# Editing a minibinder against a YdhG-like protein

The target is a YdhG-like domain-containing protein from a Bacteroidales bacterium, possibly one domain of it. Its binding site combines strands, loops and a short helical stretch. The binder is a helical, 90-residue minibinder. All structures and binding outcomes here come from computation, not measurement.

Target sequence: MRTFEDICLPYDQKVVSLAKELREFLIEELPNIQEEMDTRQNMAFYSYGKGYKNLISMLSLSKQGVKLGFYKGWDFDDPFKMMKGKGKVHSHIEIKDLSPQTKERIRYFLTQAVASYEKRK

Starting binder: ESAEFRELRRVFRALRREYRSMPNPDDPLARRWLIRMARLLMREINFLVRTDNRLDRSKIKKFRRMARRLLQRARRVQRRRRRRRRRRRR

Computed backbone of the complex, before any changes:
Amino acid sequence: MRTFEDICLPYDQKVVSLAKELREFLIEELPNIQEEMDTRQNMAFYSYGKGYKNLISMLSLSKQGVKLGFYKGWDFDDPFKMMKGKGKVHSHIEIKDLSPQTKERIRYFLTQAVASYEKRK
Amino acid sequence: ESAEFRELRRVFRALRREYRSMPNPDDPLARRWLIRMARLLMREINFLVRTDNRLDRSKIKKFRRMARRLLQRARRVQRRRRRRRRRRRR
């Protein structure tokens, strides 16, 4: 279990295609981001180094779409009312498409994740 | 107390609160996330215990024990679920 494809194995091709597209988008939006496949948790993690303080985001698949979480997302401004589990460590948004509007909304959360990282590093 | 220690304590309290309120394993995303975060937290606490003599060491060590117990409990549940799945497959 060492690849993104290994995380995708139990999921439908529609969800897998979406997850791969989201993965590409994240890597484009986050310069020099490091990716780690967590084989025990079956998730992809995105960070600028080791430790919780460098963590930016987490990606996992579900039957209905892709879940994208943000470290310290419990504190994020959420004008789109997209955040599930708001106020919780596992707070996340659920991605069902990557339309231009959805990408813009993801950028809004990523900007907050990076700003939070810059404050704590 | 340092900003780093305050943040670690805040993260632990959030993890503990969430773990205590976690429903059944019906939400595997939440469980997996909490295990990952608890593991990262443990690593940072262990670093502070080794390197920071200015903090109240008894508070840090008590905090470490609490975080370790949280992580160990989460891992035992996950291991039991994985073993049952493997036995069904033979």

Initially, the binder's first helix lies against target Tyr52 and the loop around Val89, while its second crosses target Met43, Phe45 and Met58. Each round edits the best design so far, called the reference, and is compared with it.

## Round 1

The A14D + W33V + R36H variant is a keeper, predicted to bind better, and becomes the reference. Binder Asp14 adds a salt bridge to target Lys88. Binder Val33 retains the tryptophan's contacts with target Met43 and Met58 but releases Gly69 and His90. Binder His36 trades arginine's salt bridges to target Glu36 and Asp38 for a hydrogen bond to Asp38, still touching Phe45. No single edit can take the credit.

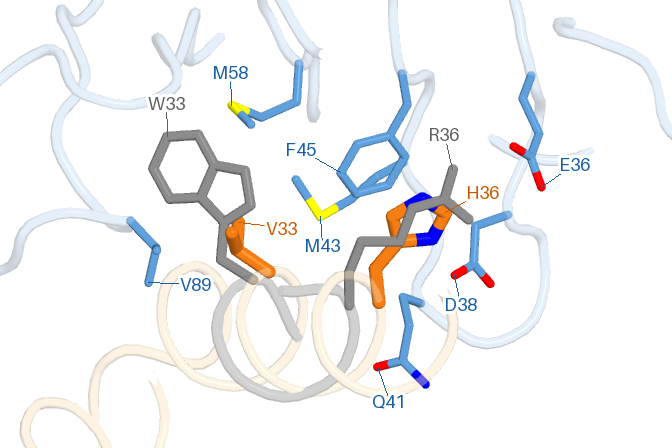
W33V + R36H near target Asp38, Met43, Phe45 and Met58, with old side chains gray, new ones orange and target residues blue. Each close-up shows one of several predicted models, with close polar atoms joined by dashes; the text counts only contacts that most of the models share.

## Round 2

With R17W + R32L + M37V, the binder is expected to bind far less tightly. Binder Leu32 cannot make arginine's hydrogen bond to the target Gln41 backbone, Val37 swaps target Leu55 for Val89, and Trp17 finds no stable partner. Binder His36 also loses target Asp38, so weakened polar anchoring may be responsible.

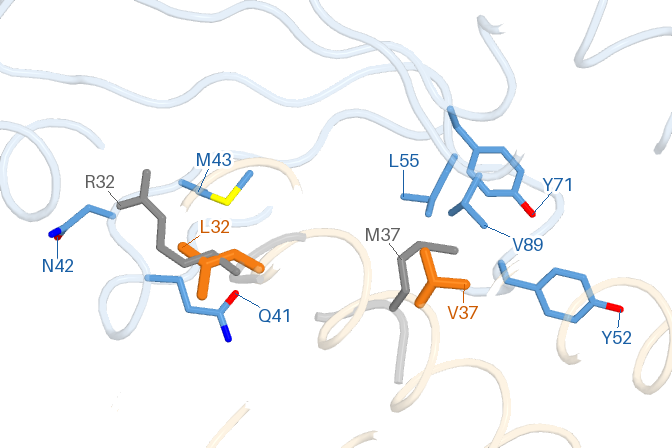
R32L + M37V near target Gln41, Met43, Leu55 and Val89.

## Round 3

Predicted binding under R10Y + L15Y + R32N + V33Y is severely impaired, and the binder cannot be placed reliably. Tyrosines replace binder Arg10 near target Lys72, Leu15 against Val89, and Val33 against Met43 and Met58. Crowding is plausible, as is losing binder Arg32's reach to the target backbone.

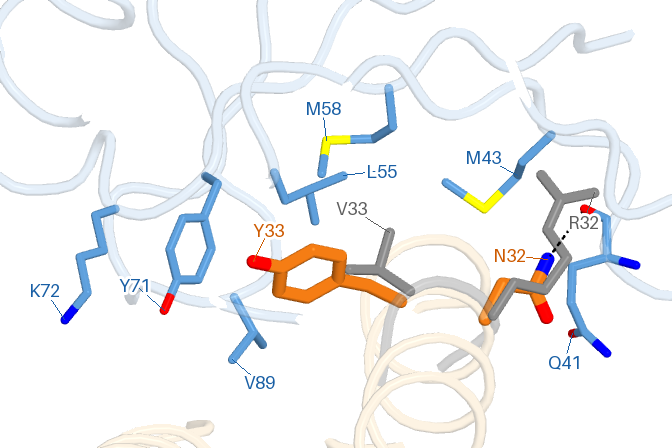
V33Y + R32N near target Gln41, Met43 and Met58.

## Round 4

The E7H + E18K + H36F variant is dropped, with far worse predicted binding and an uncertain pose. Binder Glu7 had rested on target Tyr52. Lysine at binder position 18 reverses a charge beside target Lys88, and phenylalanine at 36 cannot hydrogen-bond to target Asp38. Either could hurt.

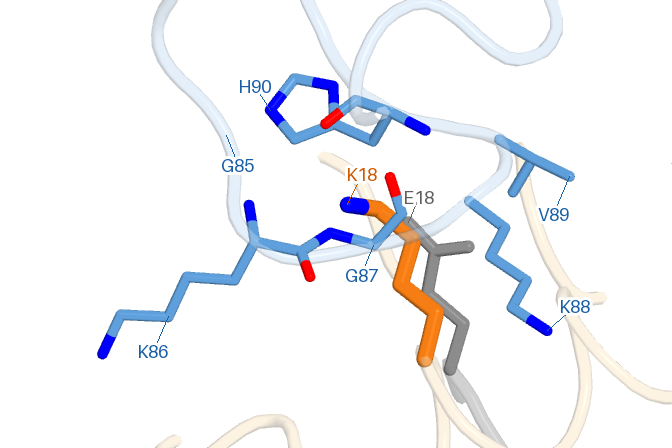
E18K, overlaid on the earlier pose, near target Gly87, Lys88 and Val89.

## Round 5

With V33F, the binder is expected to bind less tightly. The ring reaches target Leu55, Val89 and His90 and keeps Met58, but leaves Met43. Binder Leu29, Leu40 and Glu44 also lose contacts, suggesting that bulk here disturbs the seating of the whole helix.

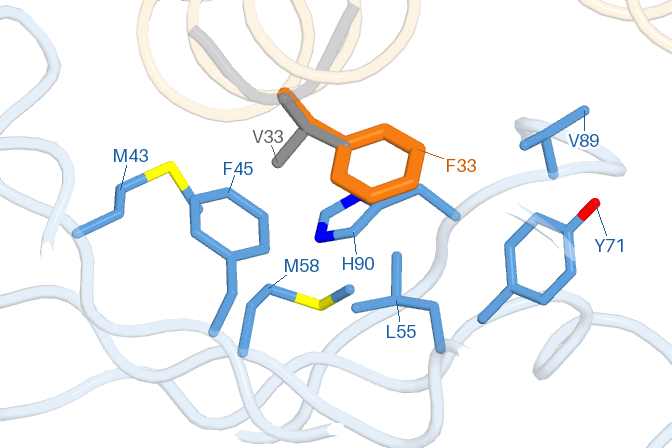
V33F among target Met43, Leu55, Met58, Val89 and His90.

## Round 6

Predicted binding under L40N is greatly improved, making this the reference. Binder Leu40 lay against target Tyr52 and Leu55, whereas Asn40 hydrogen-bonds to target Glu36. The pose shifts: binder Glu7 pairs with target Lys50, Val11 moves from target Tyr52 to Gly51, and Glu18 now hydrogen-bonds to target Tyr71. The gain may owe much to this reseating.

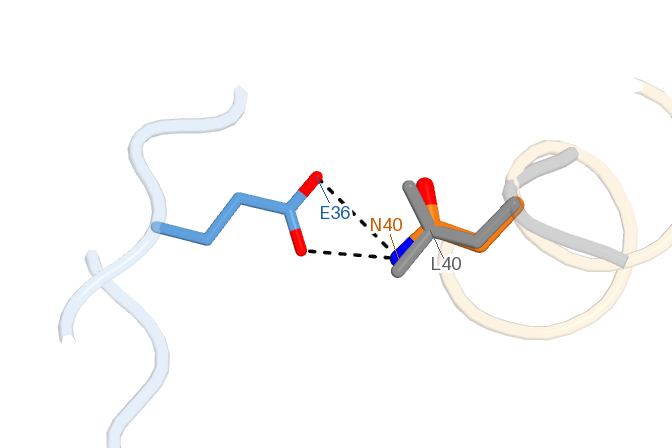
L40N beside target Glu36, with the old binder overlaid on the new pose.

## Round 7

The R17E + P23E + N40H variant goes, as it is predicted to bind far worse. Binder positions 17 and 23 are marginal to the interface before and after. Binder His40 still hydrogen-bonds to target Glu36, but the pose moves, returning binder Leu8 and Val11 to target Tyr52. The Glu36 bond alone is apparently insufficient.

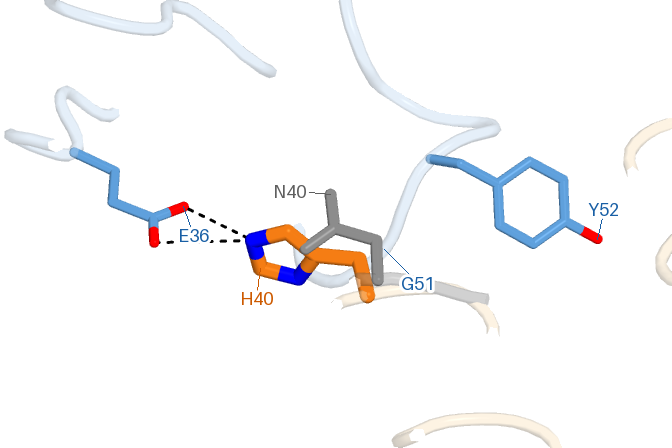
N40H near target Glu36, Gly51 and Tyr52, with the old binder overlaid on the new pose.

## Round 8

With E18A, the binder is expected to bind much less tightly. Alanine touches target Tyr52 and Val89 but cannot make glutamate's hydrogen bond to Tyr71. Binder Glu7 also loses target Lys50, and Leu34 loses its packing against Tyr52, so Glu18 probably steadies more than its own surroundings.

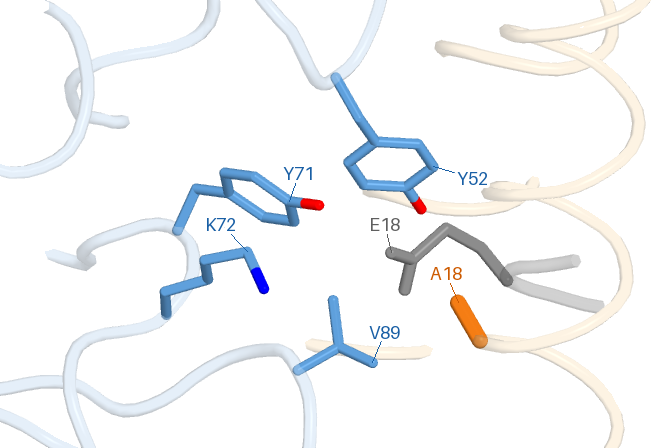
E18A near target Tyr52, Tyr71 and Val89.

## Round 9

Predicted binding under E18Y is badly impaired. Binder Tyr18 contacts target Tyr52 and Val89 and hydrogen-bonds to His90, yet gives up Tyr71. The same distant contacts vanish as with alanine. Filling the space and bonding to another partner do not seem to compensate.

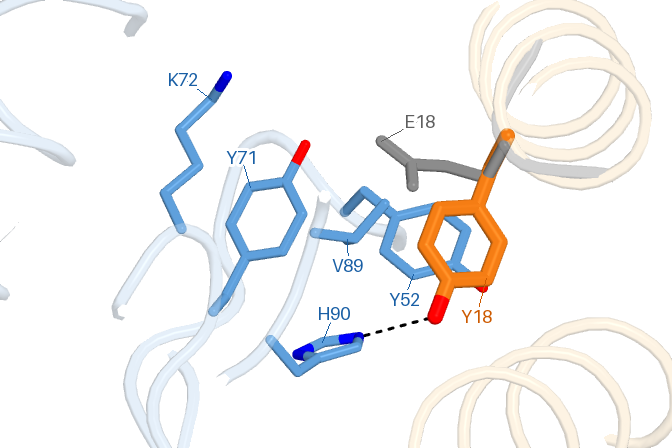
E18Y near target Tyr52, Tyr71, Val89 and His90.

## Round 10

The N24G + L29F + A30R variant brings no real gain or loss in predicted binding, so the reference stays. Binder Phe29 keeps target Met43 and trades His90 for Met58, Lys67, Gly69 and His92. Binder Arg30 settles against target Val89 and His90, while position 24 stays clear. The broader contact may be offset by binder Glu7 losing target Lys50.

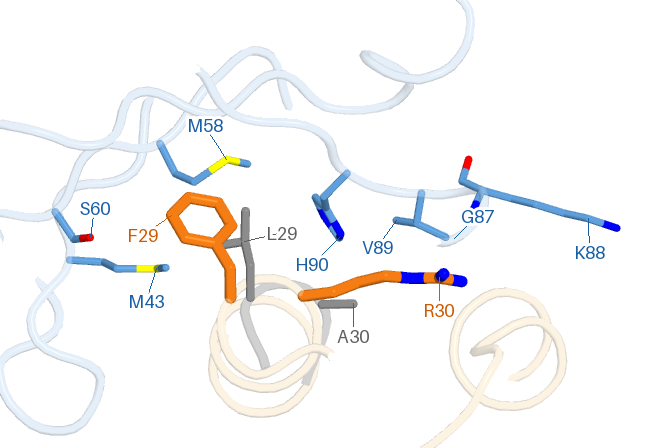
L29F + A30R near target Met43, Met58, Val89 and His90.

## Round 11

With D27E + L29K + L34F + E44Y, the binder is expected to bind far less tightly, and no dependable pose emerges. Binder Asp27 only grazed the target. The other edits put a charge beside target Met43, enlarge a residue against Tyr52 and remove a salt bridge to Lys50, all plausible liabilities.

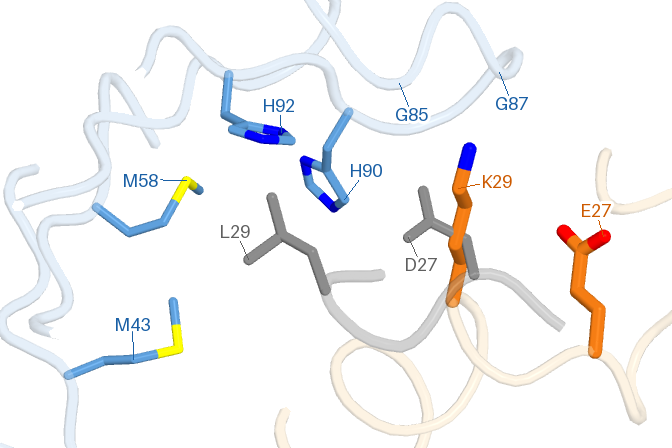
L29K + D27E, overlaid on the earlier pose, near target Met43, Met58 and His90.

## Round 12

Predicted binding under R31N + M37L + E44D + T51Q is improved, and all four edits enter the reference. Binder Leu37 keeps target Gly51 and Tyr52 but releases Leu55, and the shorter Asp44 retains the salt bridge to target Lys50. Binder positions 31 and 51 have no lasting contacts. Binder Asp14 gains target Tyr52 and Gln78 hydrogen-bonds to Gln41, though Glu7's salt bridge is lost. These contacts leave the gain largely unexplained.

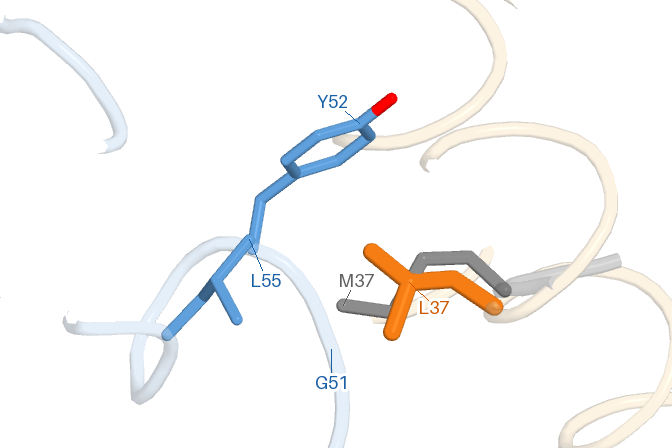
M37L beside target Gly51, Tyr52 and Leu55.

## Round 13

The R17V + A30N + L37V + N40R variant is discarded, with far worse predicted binding. Binder Arg40 forms a salt bridge to target Glu36 and hydrogen bonds to Ser47 and the Gly49–Gly51 backbone. However, the pose shifts, and binder Val37 leaves target Gly51 and Tyr52 for Tyr71 and Val89. Binder Val17 and Asn30 only brush the target. As with histidine, a larger residue at 40 may favor poorer seating.

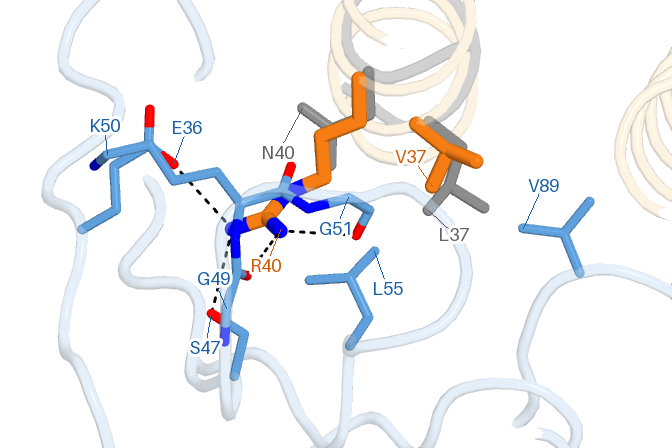
N40R + L37V near target Glu36, Ser47, Gly51 and Val89, with the old binder overlaid on the new pose.

## Round 14

With H36Q + L37F + D44E, the binder is expected to bind much less tightly, and its placement is uncertain. Glutamate at binder position 44 has already paired with target Lys50. The likelier causes are losing binder His36's ring against target Glu36, Asp38 and Phe45, or forcing phenylalanine against Gly51 and Tyr52.

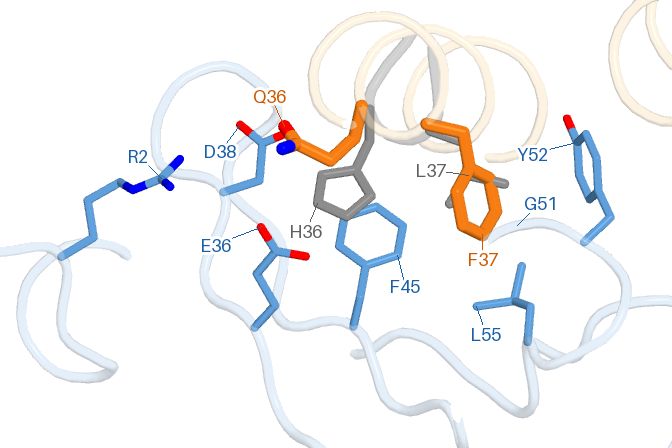
L37F + H36Q, overlaid on the earlier pose, near target Glu36, Asp38, Phe45 and Tyr52.

## Round 15

Predicted binding under A30S is essentially preserved, and the reference is unchanged. Binder Ala30 rests on target His90, while serine only skims it and nearby residues. That contact appears to matter little.

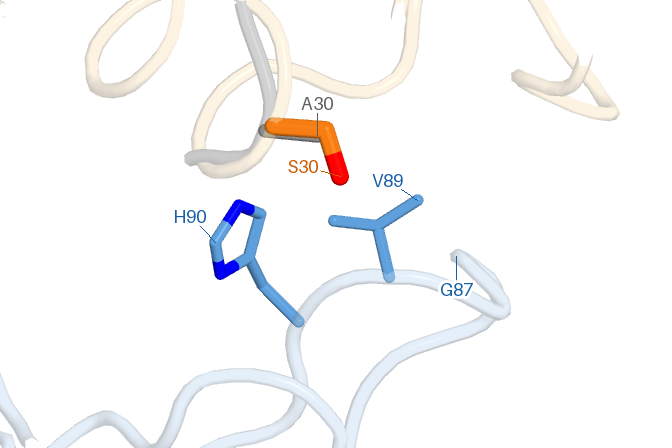
A30S near target Gly87, Val89 and His90.

## Round 16

The R32Y + I35T + H36Y + R39N variant is rejected, with far worse predicted binding and no trustworthy pose. It replaces binder Arg32 and Ile35 against target Gln41, His36 bonded to Glu36 and Asp38, and Arg39 paired with Asp38. Disrupting this polar network probably outweighs any relief of repulsion between binder Arg39 and target Arg2 and Arg40.

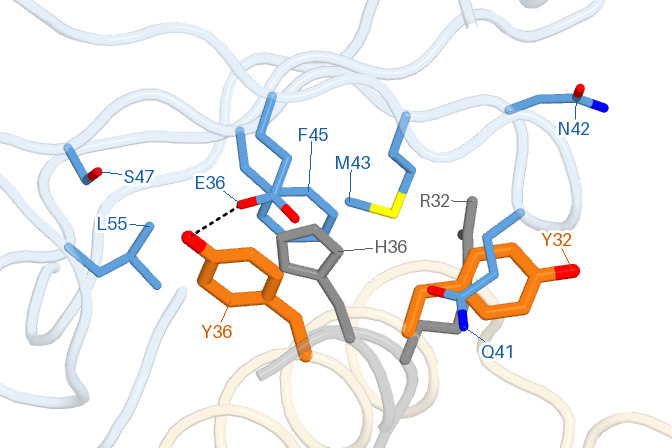
H36Y + R32Y near target Glu36, Gln41, Met43 and Phe45.

## Round 17

With E18M, the binder is expected to bind less tightly. Methionine keeps target Tyr52 but loses Tyr71, and binder Asp14 and Leu15 come off Tyr52. Like alanine and tyrosine, it points to the value of glutamate's hydrogen bond to Tyr71.

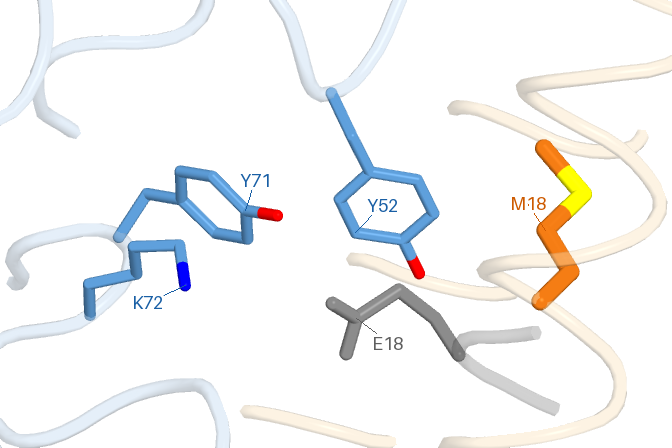
E18M near target Tyr52, Tyr71 and Lys72.

## What this target wants

The best design comes from round 12 and carries A14D + R31N + W33V + R36H + M37L + L40N + E44D + T51Q. It is predicted to bind far better than the start, with a confidently modelled interface.

Final binder: ESAEFRELRRVFRDLRREYRSMPNPDDPLANRVLIHLARNLMRDINFLVRQDNRLDRSKIKKFRRMARRLLQRARRVQRRRRRRRRRRRR

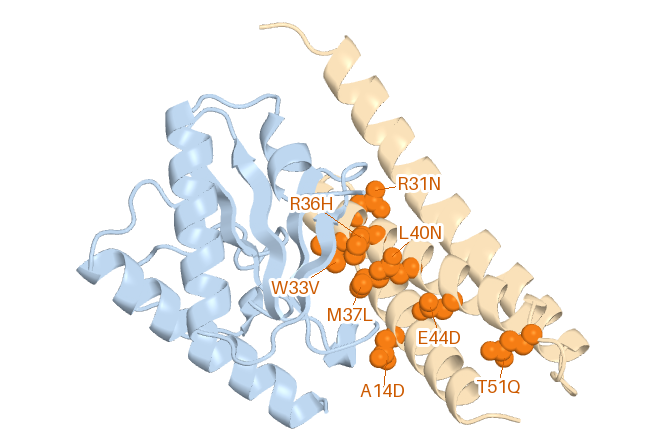
The final complex, with the target pale blue, the binder pale orange and side chains that differ from the start as orange spheres.

The predictions favor a binder that surrounds target Tyr52, using Asp14, Leu15, Glu18, Val33, Leu34 and Leu37. Single edits give the firmest guidance: glutamate at binder position 18 to hydrogen-bond with target Tyr71, a small polar asparagine at 40 facing target Glu36, and compact valine over phenylalanine at 33.

Combined edits more tentatively support binder His36 and Arg39 at the target's Glu36–Asp38 acidic patch, Arg32 against the target Gln41 backbone, and an acid at 44 for target Lys50. Binder position 30 appears tolerant.

Avoid replacing binder Glu18, and be wary of aromatic bulk at 33, larger residues at 40, or edits that strip the polar contacts at 32 and 36. Extra local contacts repeatedly fail to improve predicted binding when the rest of the interface is disturbed.